# Side-chain changes in a minibinder against an Okeania ParM/StbA family protein

The target was a ParM/StbA family protein from an unclassified Okeania, and the sequence used may represent one domain of it.

Target sequence: MQRYDHGVERATKASTQPTTKKKIMMTANMKNLNSSHAEQMIPDSISIGIDNGNGRIKAISSKGLTARIKSLIHYLDSEQEMTDGGNESVFVEYVSGPRTELWEQRFVVGQQAYQFNPTGVLSTSDDREGKSKYALELTLAAIAPNITMDYTNVAIALSVHDAGAFCGIKNLINGEHTIRLNGRRCKVNLQLKVVKTEGIGAYASLLKSKKCTRQAQTVLLDIGFGTIIVSVYSSGAGKQIIPFPDMGAKSLYQRISNNLSVRKQLKRTGDIQLIQKAIESGNFIYGNNKISQFSIADIYLQELRPWVKNSLLAVLGKIDSYLDSAEFLFAIGGGSQLPKISQWLEKKGFEVVDDSEFINARGLLALAKREVNK

Starting binder, 65 residues: SDMTEEERRKLRRAVRKELRLLFEKMYSLVYKAADKLDPGEGDQLFDDFNQSFFDAAAEISAKLQ

The site spanned three patches of the target: Y75 with the stretch from P98 to Q105, the largely polar region from R128 to Y134, and a run from G164 to L172 rich in small side chains. Binder helix 1 reached all three, while helix 2 lay against the first and third. The structures and binding effects described here, however plausible, were computed rather than measured.

## Step 1: R16T and Y31W

The R16T and Y31W variant was compared with the start, and its predicted binding was better. It became the working design.

Binder R16 had formed a salt bridge with target E104. The shorter threonine instead hydrogen-bonded to target Q105 and the W103 backbone, while binder R13 gained a salt bridge to target E93. Tryptophan kept the tyrosine's contact with target E129 but lost A165. Either change could have supplied the benefit.

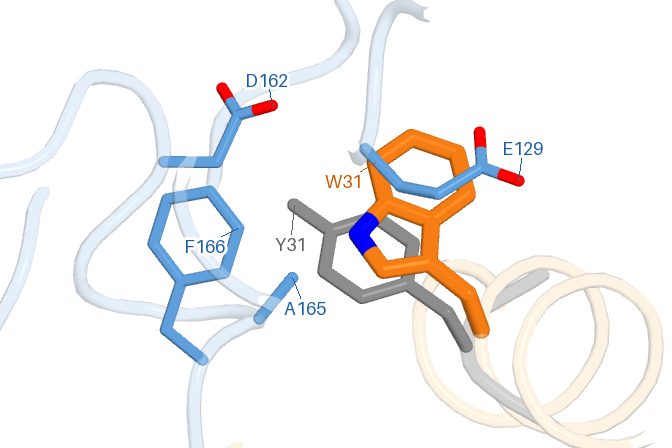
Y31W near target E129, D162, A165 and F166, with the old side chain gray, the new one orange and target residues blue. Only one of the repeated predictions is pictured each time, with dashes for its possible hydrogen bonds; the description keeps to bonds found in a majority of the models.

## Step 2: F46I and A57M

According to the prediction, F46I with A57M made the binder much worse at holding the target, so neither was kept.

Binder position 46 moved from target C167 and G168 to A165. Binder A57 had rested against target T100 and E101, whereas methionine only grazed T100. Its neighbours F54 and A58 also lost contacts there, suggesting that the longer side chain disturbed a close fit.

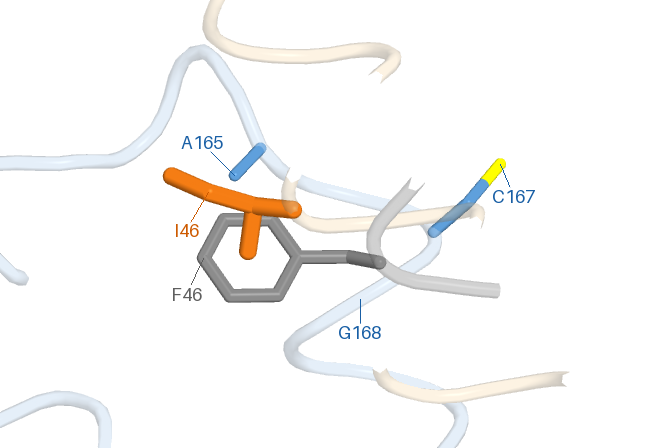
F46I beside target A165, C167 and G168.

## Step 3: R20L and W31R

The predicted effect of R20L and W31R, judged against the working design, was a large reduction in binding.

Binder R20 had lain against target Y75 and L102, and binder W31 against target E129. Leucine removed reach and charge, while arginine replaced a broad ring with a flexible chain. The variant could not be placed reliably, leaving no new contacts to interpret.

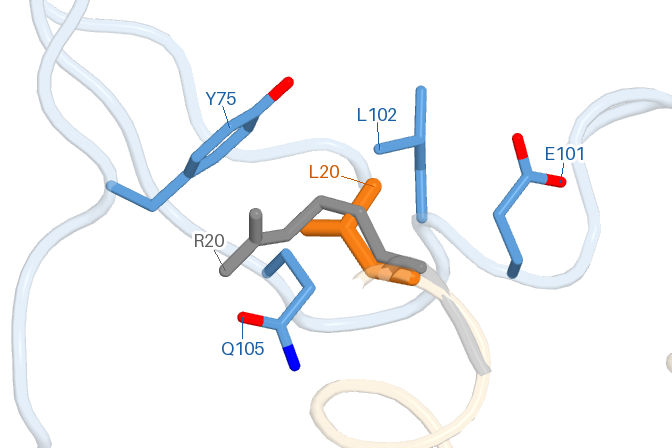
R20L with target Y75, E101, L102 and Q105.

## Step 4: Y27D and D35Q

Compared with the working design, Y27D and D35Q were predicted to reduce affinity sharply.

No dependable pose emerged. Binder Y27 had spanned target E129, S132, K133 and L172, while binder D35 had no steady partner. Position 27 was therefore the likelier cause, since a short aspartate could hardly cover that surface and might be repelled by target E129.

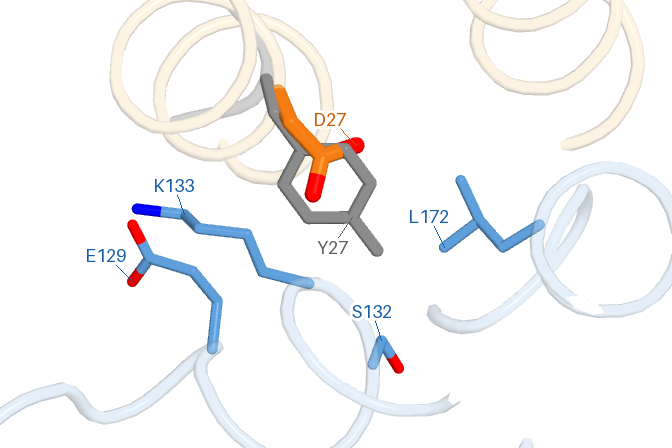
Y27D overlaid on the earlier pose, among target E129, S132, K133 and L172.

## Step 5: F23E and W31H

For F23E and W31H, computed affinity showed a steep decline from the working design.

Binder F23 had touched target E101 and L172, so glutamate would have put a negative charge beside an acid and a hydrophobic side chain. Histidine offered target E129 a smaller ring than tryptophan. Both explanations remained inferences, because the new pose was uncertain.

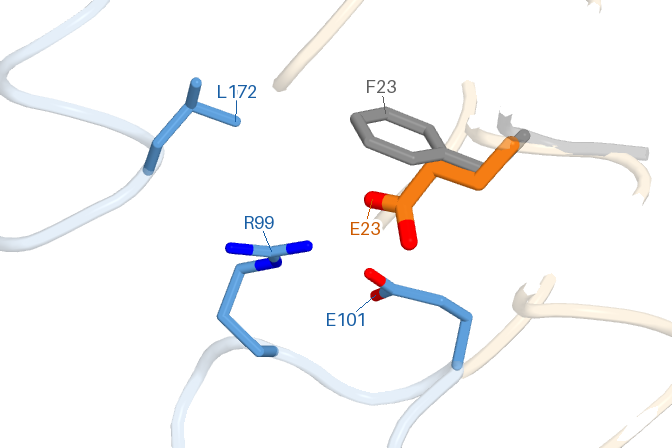
F23E overlaid on the earlier pose, near target R99, E101 and L172.

## Step 6: R9H and A57D

Modelled with the target, the R9H and A57D variant appeared to be a far weaker binder.

It found no convincing placement. Binder R9 had only brushed target E104, but binder A57 had sat against target T100 and E101, where aspartate plausibly added both crowding and charge repulsion.

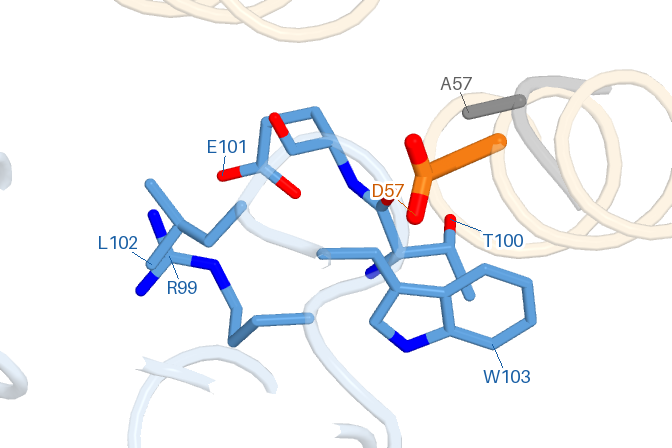
A57D overlaid on the earlier pose, alongside target R99 through W103.

## Step 7: R13V and R20Y

Set against the working design, the R13V and R20Y variant had far worse predicted binding.

Valine could not reproduce binder R13's salt bridge to target E93. Tyrosine put a rigid ring where binder R20's flexible chain had met target Y75 and L102. Without a trustworthy pose, the contacts could not settle which mattered more.

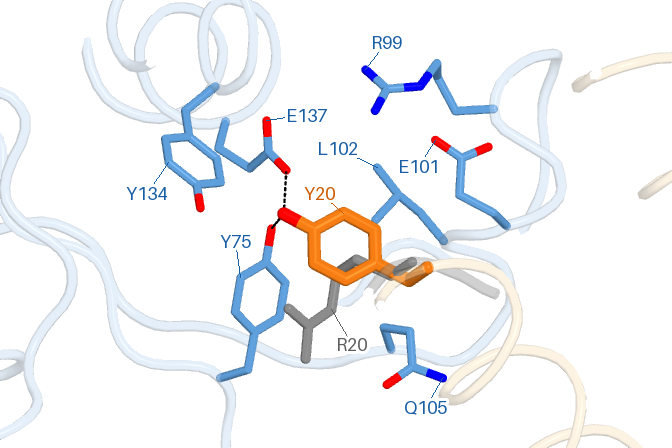
R20Y with target residues including Y75, L102, Q105 and Y134.

## Step 8: T16H and D47A

The prediction indicated that T16H with D47A made the binder better at holding the target. Both entered the working design.

Histidine traded threonine's hydrogen bond to the target W103 backbone for packing against that residue, and made a backbone hydrogen bond with target Q105. Binder D47 had skimmed target G168 and N171, whereas alanine settled against C167, perhaps sparing the cost of partly burying a charge. Binder R20 regained a hydrogen bond to target Q105, although binder R12 and R13 lost salt bridges.

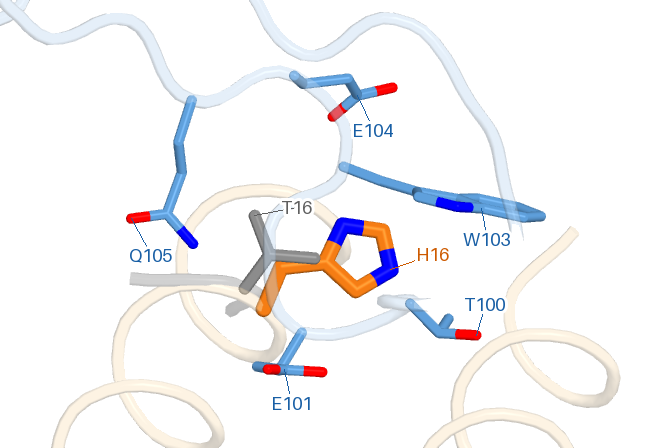
T16H near target W103, E104 and Q105.

## Step 9: A47L and N50D

Relative to the new working design, the computed effect of A47L and N50D was a large loss of binding.

Leucine still touched target C167. Binder N50, however, had hydrogen-bonded to the target G168 backbone and leaned on N171 and L172. Aspartate scarcely reached them, and the pose shifted. Losing the amide's hydrogen-bond donor could explain this, though leucine's bulk may have contributed.

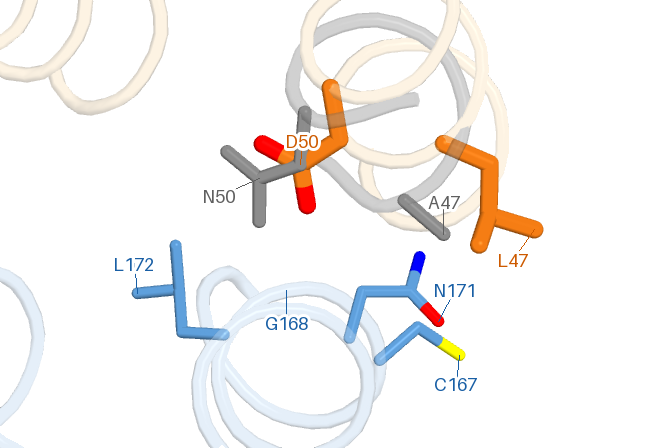
N50D and A47L facing target C167, G168, N171 and L172.

## Step 10: K32V and N50F

K32V and N50F were predicted to lower affinity relative to the working design.

Binder position 32 had no stable contact before or after. Phenylalanine covered target G168, N171 and L172 but lacked asparagine's hydrogen bond. Together with step 9, this suggested that packing alone could not replace the amide.

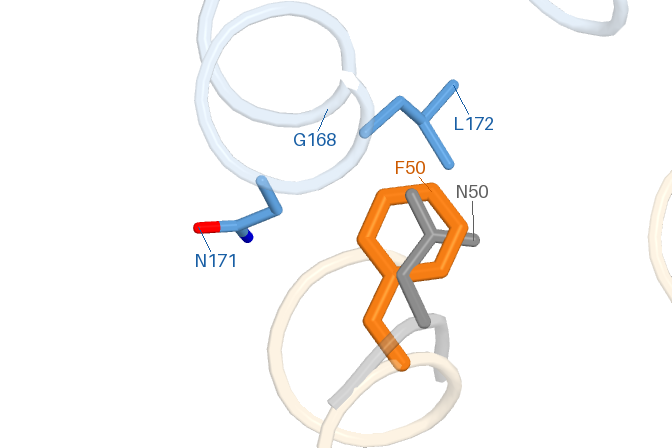
N50F against target G168, N171 and L172.

## Step 11: H16S and F23L

With H16S and F23L, expected affinity fell far below that of the working design.

Serine hydrogen-bonded to the backbone of target T100 and W103 but gave up histidine's packing on W103. Leucine touched target E101 instead of L172, and binder Y27 lost its hydrogen bond to target S132. Since a small hydroxyl residue had been acceptable at binder position 16 in step 1, F23L seemed the stronger suspect.

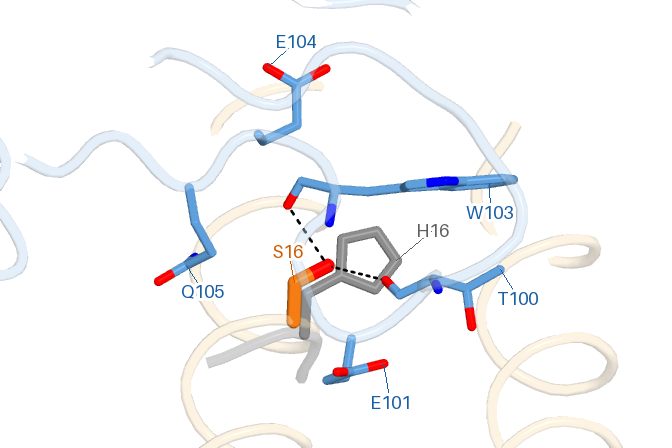
H16S among target T100, E101, W103, E104 and Q105.

## Step 12: L19I and F53V

In the modelled complex, the L19I and F53V variant looked like a weaker binder than the working design.

Both original residues had contacted target E101. Isoleucine still did, but valine did not, probably because it lacked phenylalanine's reach. Binder R20 also lost its contact with target E101.

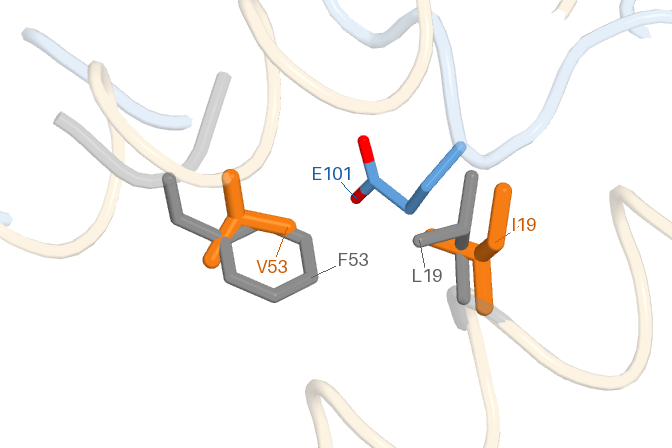
L19I and F53V beside target E101.

## Step 13: E24N and A57P

The E24N and A57P variant was weighed against the working design, and its computed binding was much worse.

Binder E24 had lain along target K133 and Y134, where the shorter, neutral asparagine may have fitted poorly. Binder A57 only lightly touched target T100, but proline could have distorted helix 2. The pose was too uncertain to distinguish these possibilities.

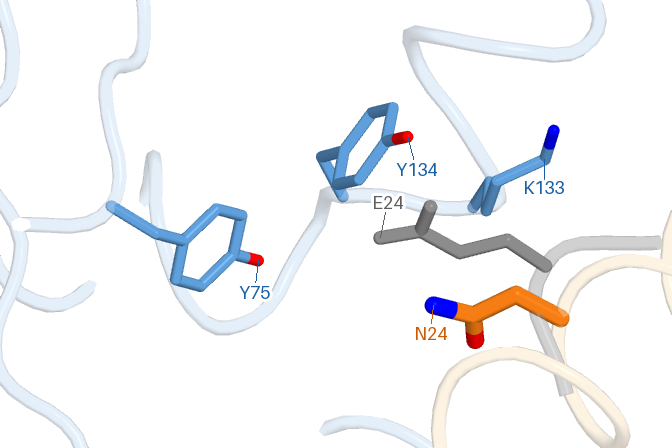
E24N overlaid on the earlier pose, near target Y75, K133 and Y134.

## Step 14: R13I and F46I

According to the prediction, R13I with F46I improved the binder's hold on the target, and both were carried forward.

Binder I13 contacted target E104 as arginine had, and binder position 46 remained marginal near target G168. The gains appeared elsewhere: binder R12 formed a salt bridge and binder H16 a hydrogen bond, both with target E104. The changed residues' own contacts did not explain the result. F46I being tolerated here pointed toward A57M as the problem in step 2, although the backgrounds differed.

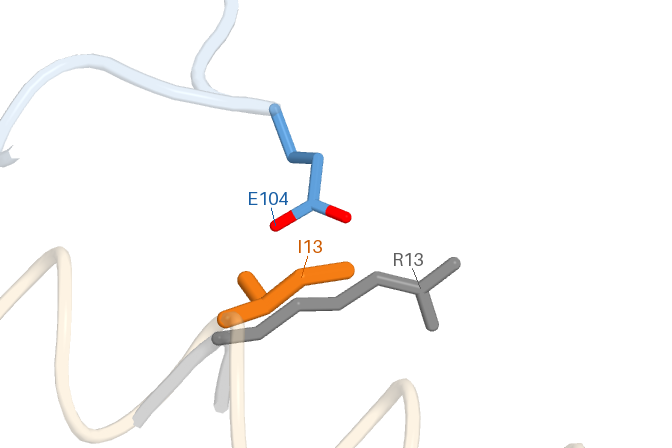
R13I next to target E104.

## The resulting design and what the target favored

The best design carried R13I, R16H, Y31W, F46I and D47A. It had a confidently modelled interface and far better predicted binding than the start.

Final sequence: SDMTEEERRKLRIAVHKELRLLFEKMYSLVWKAADKLDPGEGDQLIADFNQSFFDAAAEISAKLQ

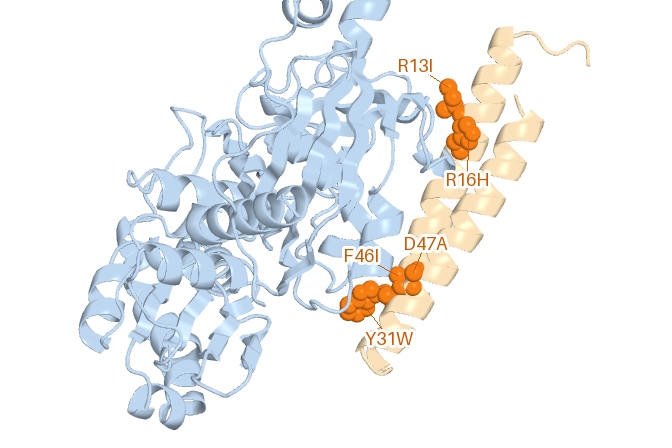
The whole complex, with the target pale blue, the binder pale orange and side chains differing from the start as orange spheres.

Because changes came in pairs, preferences at single positions remained inferences. On binder helix 1, the predictions favored aromatic rings: F23 against target L172, Y27 across target S132 and K133, and W31 over target R128 and E129. They also favored binder H16 beside target W103, a long arginine at 20 reaching target Y75 and Q105, and glutamate at 24 by target K133 and Y134.

On helix 2, they favored alanine at 47 against target C167, an amide at 50 for the target G168 backbone, and phenylalanine at 53 against target E101. They argued against shrinking the rings at binder positions 23, 27, 31 and 53, placing acids at 23, 27 or 50, and introducing bulk, negative charge or proline at 57.